# Side-chain requirements for a nanobody against a DUF6884 domain-containing protein

The site considered here, on a DUF6884 domain-containing protein, mixes hydrophobic side chains with amides, hydroxyls and charges across helices, loops and a strand. A nanobody must cover the nonpolar surface while compensating the polar groups from which it displaces water. All structures are predicted, and every statement about binding rests on their computed assessment, not on measurement.

Target sequence: MKKIALISCTKKKQTYECPAQELYLPSSLFKKAKLYVQRKEYDGWYILSALHGLLSPDQVVAPYNQTLNSMSIVDIRDWSKKVADQVISLNPKEIHFYAGDNYRKELIPRLEKAGIVCYVPLRGKRIGEQLAFYNEELKGF

Starting nanobody: QLQLVESGGGLVQAGGSMRLSCAASRNVINVIYGWHRQAPGKQRELVAKIKGSSTSYADSVKGRFTISRDNTKNTVYLQMNSLKVEDTAVYYCAALDLQNLRLYWGQGTQVTVSS

Predicted starting complex, target first:
């Protein structure tokens, strides 16, 4: 496990229990990120779930509401500590984030302190710019 | 669901050796076991991990610590040699179940290295 990608969950979800990689497909951003990441040379990819923490793409989960995302800094830090422990136990050398700022801002510093190299390939791009990036990269597929 | 119980900690002189054990309450087929440590005022850090026969170590312990697993006893070991005062910490066994990414922790065992 050398280089992994992390994709954040989305508000739009399937209405039925299914593998995590299917659960978020109603979101165009998630769908395109997944297709893009699957074509890159990552050793694996995982989902950052506001409810579940780190999810494997194959893990079966029920749809859930993001009703607990009235996020105090305390809640974000607690979530980030739990997810950092999961990632550190996997012990990748390098992580590429395809995730919004709230999912990364407390998580990345904790991972970097543990010696994991973190990149945010689409840093600074708004959602429309990210969709445009994926559309361009996915041409020819 | 999965219980982890560490043992073997205590007081040891610098340069000495100590073996930690982590007994798991059941067999987990697809799992990463790790030893983490937390010194006072510091962030918990991974020092060793094992998946199947594959092992890895933090640079600070490489060549001195050895992680191993006895599948027949559901037990993971950390052999610590050439101990330094800087190795003083609470040591935690962790198991990451790769089917559901649930992370289980032991209660920790204190290791104190005196000069």
């Amino acid at each position: 496990m050398k280089k992994i990608a992390l994709i954040s969950c989305t508000k739009k979800k399937q209405t039925y229990e299914c593998p995590a990689q299917e659960l978020y497909l109603p979101s165009s951003l998630f769908k395109k990120a997944k297709l893009y990441v699957q074509r890159k040379e990552y050793d694996g990819w995982y989902i950052l779930s506001a409810l579940h923490g780190l999810l494997s793409p194959d893990q079966v989960v029920a749809p859930y509401n993001q009703t607990l995302n009235s996020m105090s800094i305390v809640d974000i830090r607690d979530w980030s500590k739990k997810v950092a422990d999961q990632v550190i136990s996997l012990n990748p050398k390098e992580i590429h984030f395809y995730a919004g700022d709230n999912y990364r801002k407390e998580l990345i510093p904790r991972l970097e302190k543990a010696g994991i190299v973190c990149y945010v390939p689409l840093r600074g791009k708004r959602i429309g710019e990210q969709l445009a990036f994926y559309n361009e990269e996915l041409k020819g597929f | 669901q999965l219980q982890l119980v560490e043992s073997g900690g205590g007081l040891v002189q610098a340069g000495g050796s100590m073996r930690l054990s982590c007994a798991a309450s059941r067999n987990v087929i697809n799992v990463i076991y790790g030893w983490h440590r937390q010194a006072p005022g510091k962030q918990r850090e991974l020092v060793a991990k094992i998946k199947g026969s594959s092992t890895s170590y933090a640079d600070s312990v490489k060549g001195r610590f050895t992680i191993s697993r006895d599948n027949t006893k559901n037990t993971v070991y950390l052999q610590m040699n050439s101990l330094k005062v800087e190795d003083t910490a609470v040591y935690y066994c962790a198991a990451l179940d790769l089917q559901n990414l649930r992370l289980y922790w032991g209660q920790g065992t204190q290791v104190t290295v005196s000069s």

Initially, the nanobody's CDR3 meets target residues Y46, L54 to S56, Q59, D85, Q86, S89 and L90. CDR1 and CDR2 engage target L90 and N91, while the framework reaches target D85, I88, N91 and K113. Each step modifies the template, the best design so far, and is compared with it. Substitutions always refer to the nanobody.

## 1. N100T and L103F

In CDR3, N100 forms a backbone hydrogen bond to target Q59, and L103 rests against target D85. With both replaced, predicted affinity decreases sharply. No reliable binding arrangement emerges, and the loss cannot be assigned to either substitution alone.

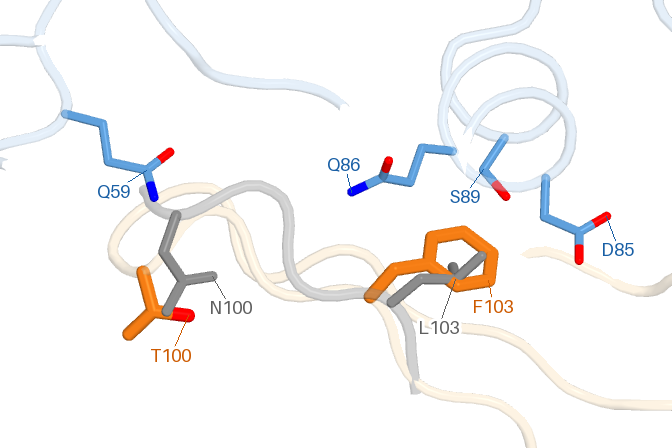
N100T and L103F overlaid on the template pose, with old side chains gray, new ones orange, and target Q59, D85, Q86 and S89 blue. Only one of the repeated predictions is pictured each time, with dashes for its possible hydrogen bonds; the text follows the consensus of the predictions, so the two can differ.

## 2. R102N

This substitution removes a CDR3 arginine that has no persistent target contact. Predicted affinity is essentially unchanged, and the template keeps arginine. Asparagine also finds no lasting partner, suggesting that the charge contributes little.

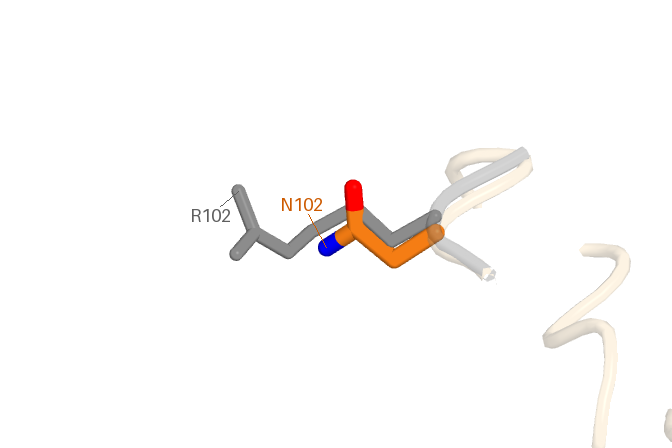
R102N, with no target residue near enough to draw.

## 3. L101I

CDR3 residue L101, here exchanged for its isomer, lies against target Y46, L54, L55 and S56 and makes a backbone hydrogen bond to target Q86. The modelled interaction gets much weaker. The complex becomes uncertain, perhaps because branching nearer the backbone fits this patch poorly.

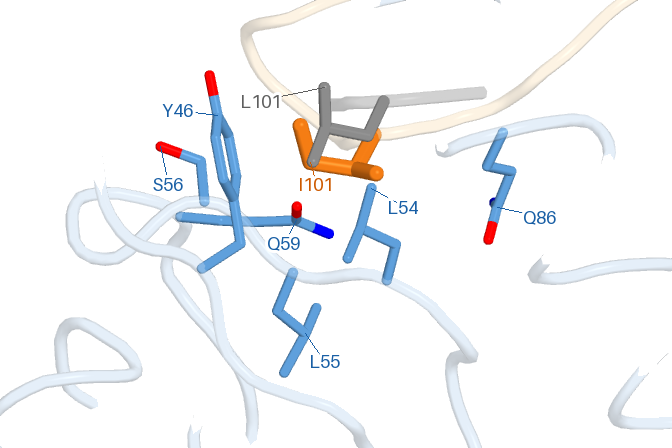
L101I with target Y46, L54, L55, S56 and Q86.

## 4. N100I

Isoleucine replaces the asparagine whose backbone bonds to target Q59. The change is strongly disfavored by the calculation, leaving no dependable pose. A backbone contact does not itself explain a side-chain preference, but asparagine may support the required loop conformation.

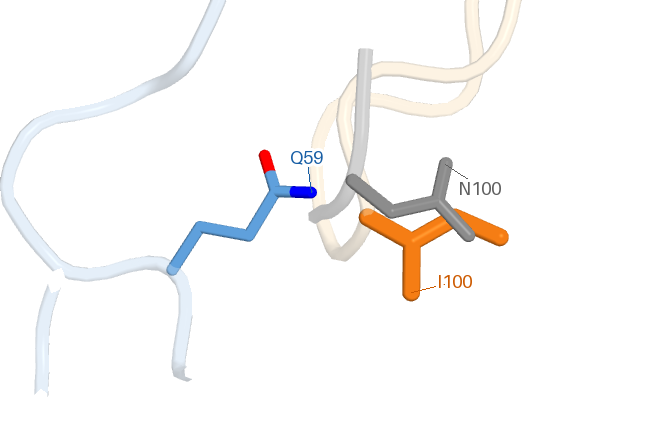
N100I on the template pose, beside target Q59.

## 5. L103T

The leucine lying against target D85 becomes a smaller, more polar threonine. This is predicted to weaken binding greatly. The nanobody's placement is unresolved, possibly because threonine covers less of the helix surface.

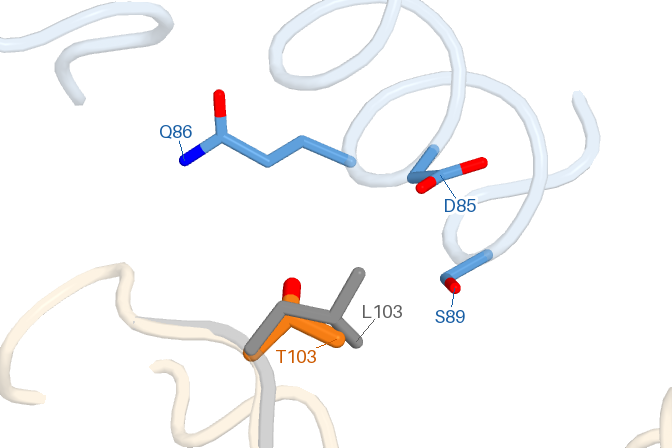
L103T on the template pose, with target D85, Q86 and S89.

## 6. Q99L and L101W

This step alters CDR3 residue Q99, which only grazes target Q59, and enlarges L101 at the patch around target Y46. Predicted affinity decreases steeply, and no trustworthy pose remains. Tryptophan may be too bulky, although its effect is not separated from that of Q99L.

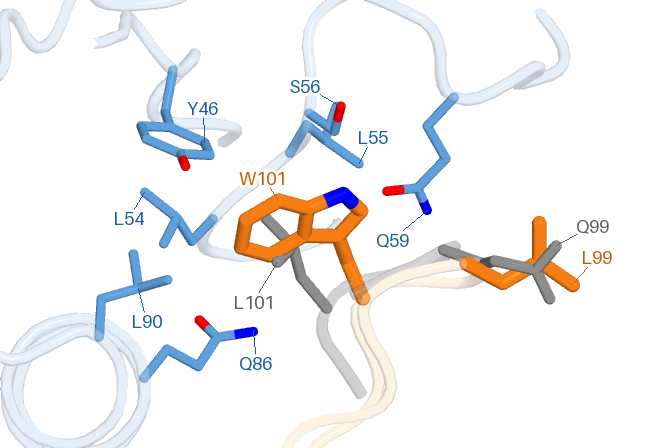
Q99L and L101W on the template pose, with target Y46, L54, L55, Q59 and L90.

## 7. S56P and N100R

Nanobody S56, in CDR2, hydrogen-bonds to target N91, while N100 bonds through its backbone to target Q59. Introducing proline and arginine is expected to reduce affinity severely. No clear interface is obtained. Either a constrained CDR2 lacking its hydroxyl or a disturbed CDR3 could be responsible.

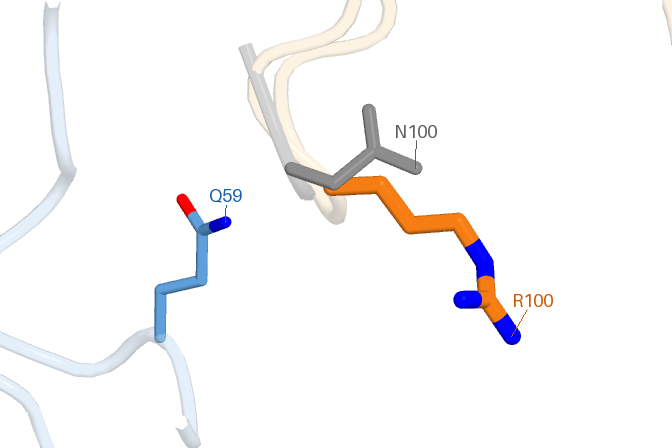
N100R on the template pose, near target Q59.

## 8. L101S

A small hydroxyl-bearing residue replaces the leucine facing target Y46, L54, L55 and S56. The modelled interaction gets far weaker. The complex is poorly defined, plausibly because serine leaves these largely hydrophobic neighbors uncovered.

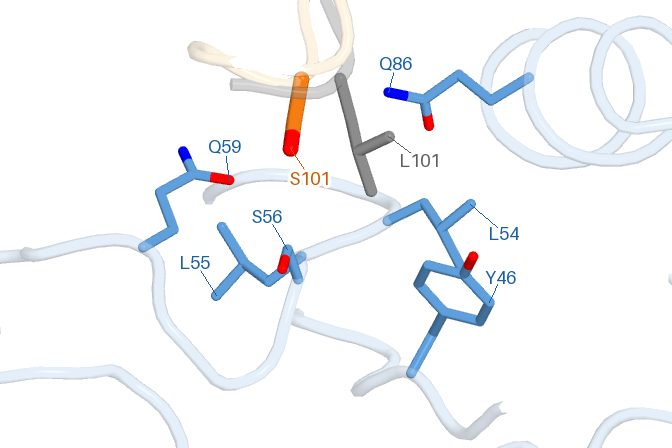
L101S on the template pose, with target Y46, L54, L55 and S56.

## 9. L96N

L96 of CDR3 contacts target S89 and L90 and is exchanged for an amide of similar size. The calculation strongly disfavors the substitution and yields no credible pose. Burying a polar group against target L90 is a likely cost.

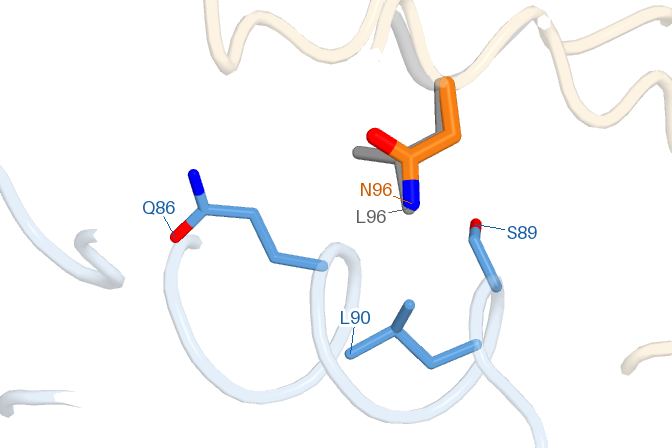
L96N on the template pose, with target Q86, S89 and L90.

## 10. L103I

Isoleucine preserves the hydrophobicity of the leucine beside target D85 while moving its branch point. Predicted affinity decreases greatly. New contacts cannot be assigned reliably, but the result suggests that shape or backbone preference matters beyond nonpolar character.

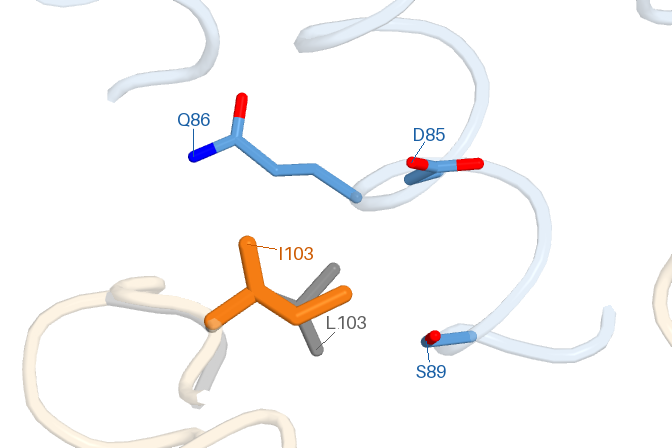
L103I with target D85, Q86 and S89.

## 11. L103P

The same leucine, adjoining target D85, now becomes proline. A large reduction in affinity is expected, and the binding geometry is uncertain. Proline shortens the side chain's reach and removes a backbone amide hydrogen, which may distort the end of CDR3.

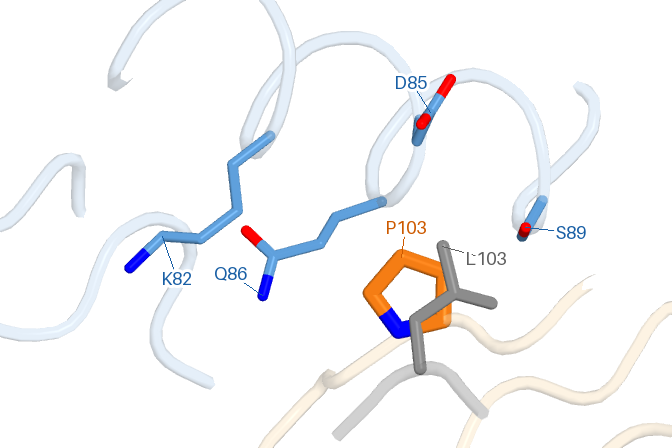
L103P with target K82, D85, Q86 and S89.

## 12. L103S

Serine places a hydroxyl where leucine meets target D85. This is predicted to weaken binding substantially, with no settled pose. Any hydrogen bond available to serine apparently fails to replace the fit of leucine.

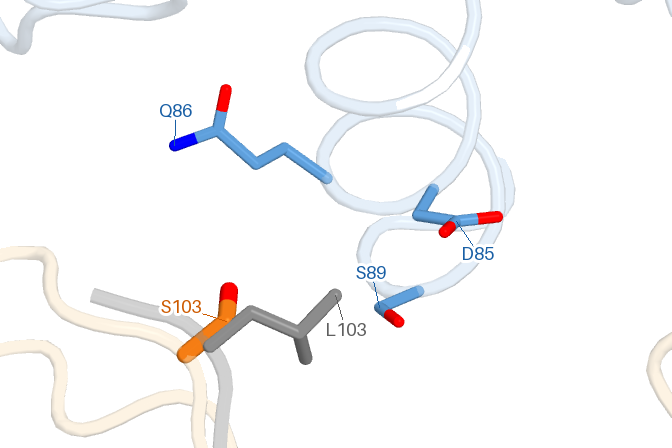
L103S on the template pose, with target D85, Q86 and S89.

## 13. L101F

An aromatic side chain replaces the leucine against target Y46 and the L54 to S56 loop. The modelled interaction gets much weaker. No convincing complex forms, perhaps because the patch cannot accommodate a broad, rigid ring.

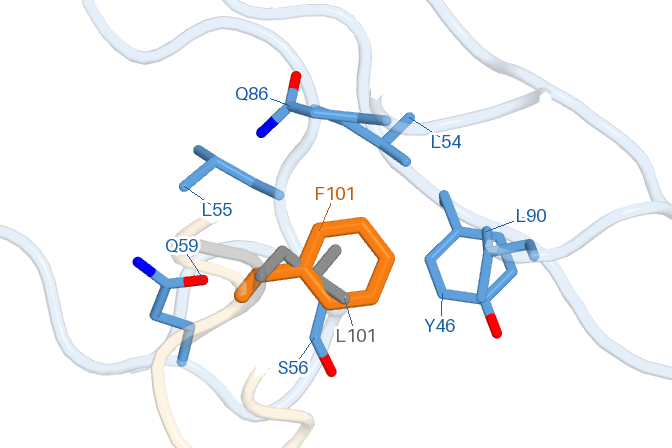
L101F on the template pose, with target Y46, L54, L55, S56 and L90.

## 14. I32E

In CDR1, I32 touches target L90 and is changed to glutamate. The substitution is heavily disfavored by the calculation. The nanobody loses its defined placement, consistent with the cost of desolvating a carboxylate beside leucine.

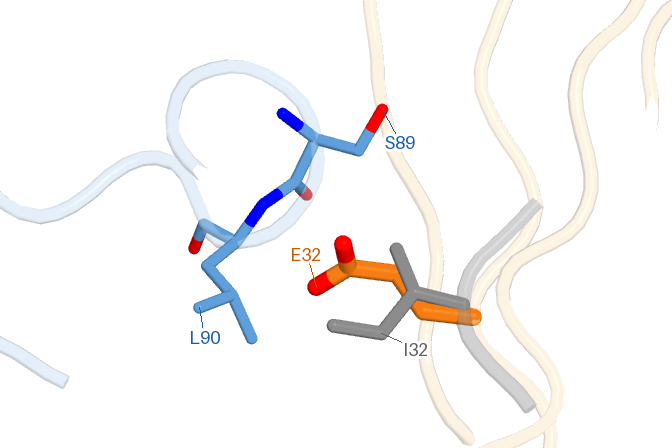
I32E on the template pose, with target S89 and L90.

## 15. L101M

Methionine offers an unbranched chain in place of the leucine contacting target Y46, L54, L55 and S56. Predicted affinity increases, and this variant becomes the template. M101 keeps those contacts and the backbone hydrogen bond to target Q86, and also reaches target L90. Its length and flexibility probably let it follow a surface that isoleucine, serine and the aromatic residues fit poorly.

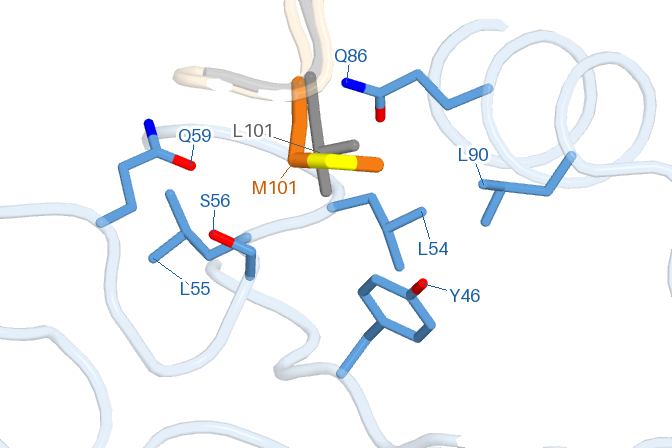
L101M with target Y46, L54, L55, S56, Q86 and L90.

## 16. K51Q and S56D

Both substitutions lie in CDR2, where K51 has no stable target contact and nanobody S56, in the current template, only brushes target N91. Together they are predicted to strengthen binding, and both are carried forward. D56 hydrogen-bonds to target N91, whereas Q51 remains without a steady partner. The carboxylate may be a better acceptor for the target amide, but a contribution from removing the lysine charge cannot be excluded.

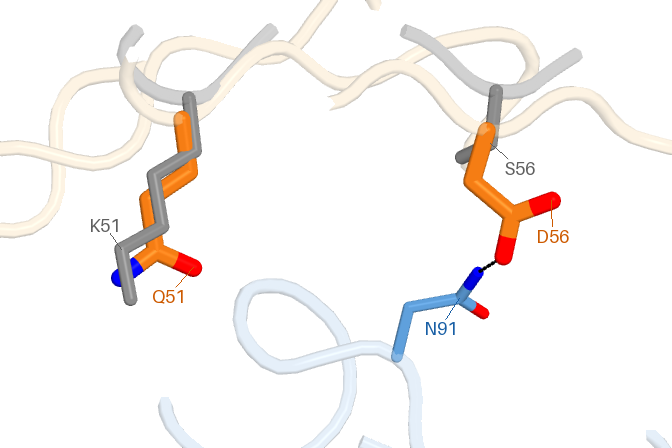
K51Q and S56D with target N91.

## 17. M101V

Valine shortens M101, which in this template contacts target Y46, L54, L55 and S56 and bonds through its backbone to target Q86. Predicted affinity decreases sharply, so methionine stays. The pose becomes unreliable, and, as with isoleucine, limited reach and branching near the backbone are plausible causes.

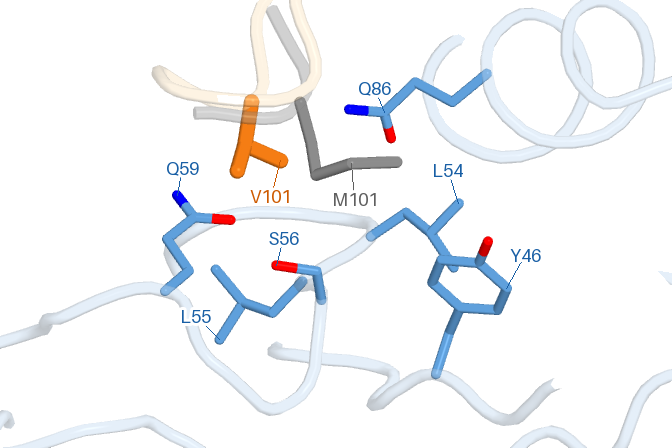
M101V on the template pose, with target Y46, L54, L55, S56 and Q86.

## The resulting design and the preferences of the site

The best design overall carries K51Q, S56D and L101M. It is strongly favored over the starting nanobody by the calculation, although its modelled interface is only moderately certain.

Final nanobody: QLQLVESGGGLVQAGGSMRLSCAASRNVINVIYGWHRQAPGKQRELVAKIQGSSTDYADSVKGRFTISRDNTKNTVYLQMNSLKVEDTAVYYCAALDLQNMRLYWGQGTQVTVSS

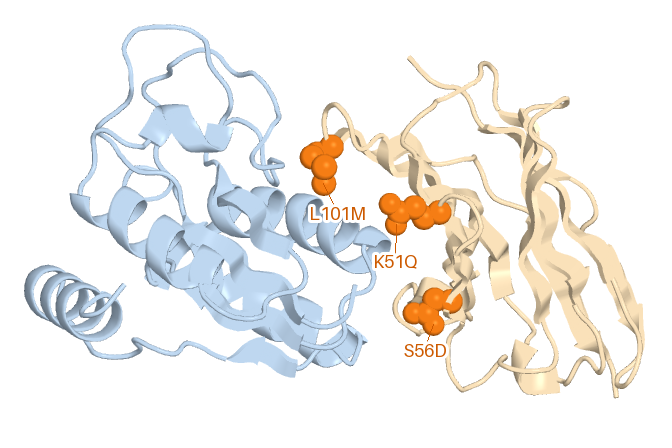
The final complex, with the target pale blue, the nanobody pale orange and the substituted side chains as orange spheres.

The predictions favor an interface carried largely by aliphatic side chains of particular shapes. At nanobody position 101, facing target Y46 and L54 to S56, flexible methionine is preferred, followed by leucine. Position 103 favors leucine against target D85 and Q86, while nanobody I32 and L96 supply nonpolar cover for target L90. Asparagine is best retained at position 100, whose backbone bonds to target Q59.

Polar contacts complete the modelled interface. Nanobody K49 bonds to the backbone of target L90, and D56, favored together with Q51, bonds to target N91. Framework residues Q43, L46 and W105 meet target K113, N91 and D85 respectively, although alternatives to them and to K49 are untested. Nanobody position 102 tolerates asparagine.

The predictions argue against glutamate at 32, asparagine at 96 and isoleucine at 100. They also disfavor serine, phenylalanine and β-branched residues at 101, and serine, proline and β-branched residues at 103. At those two positions, even an isomer of leucine is expected to reduce affinity greatly.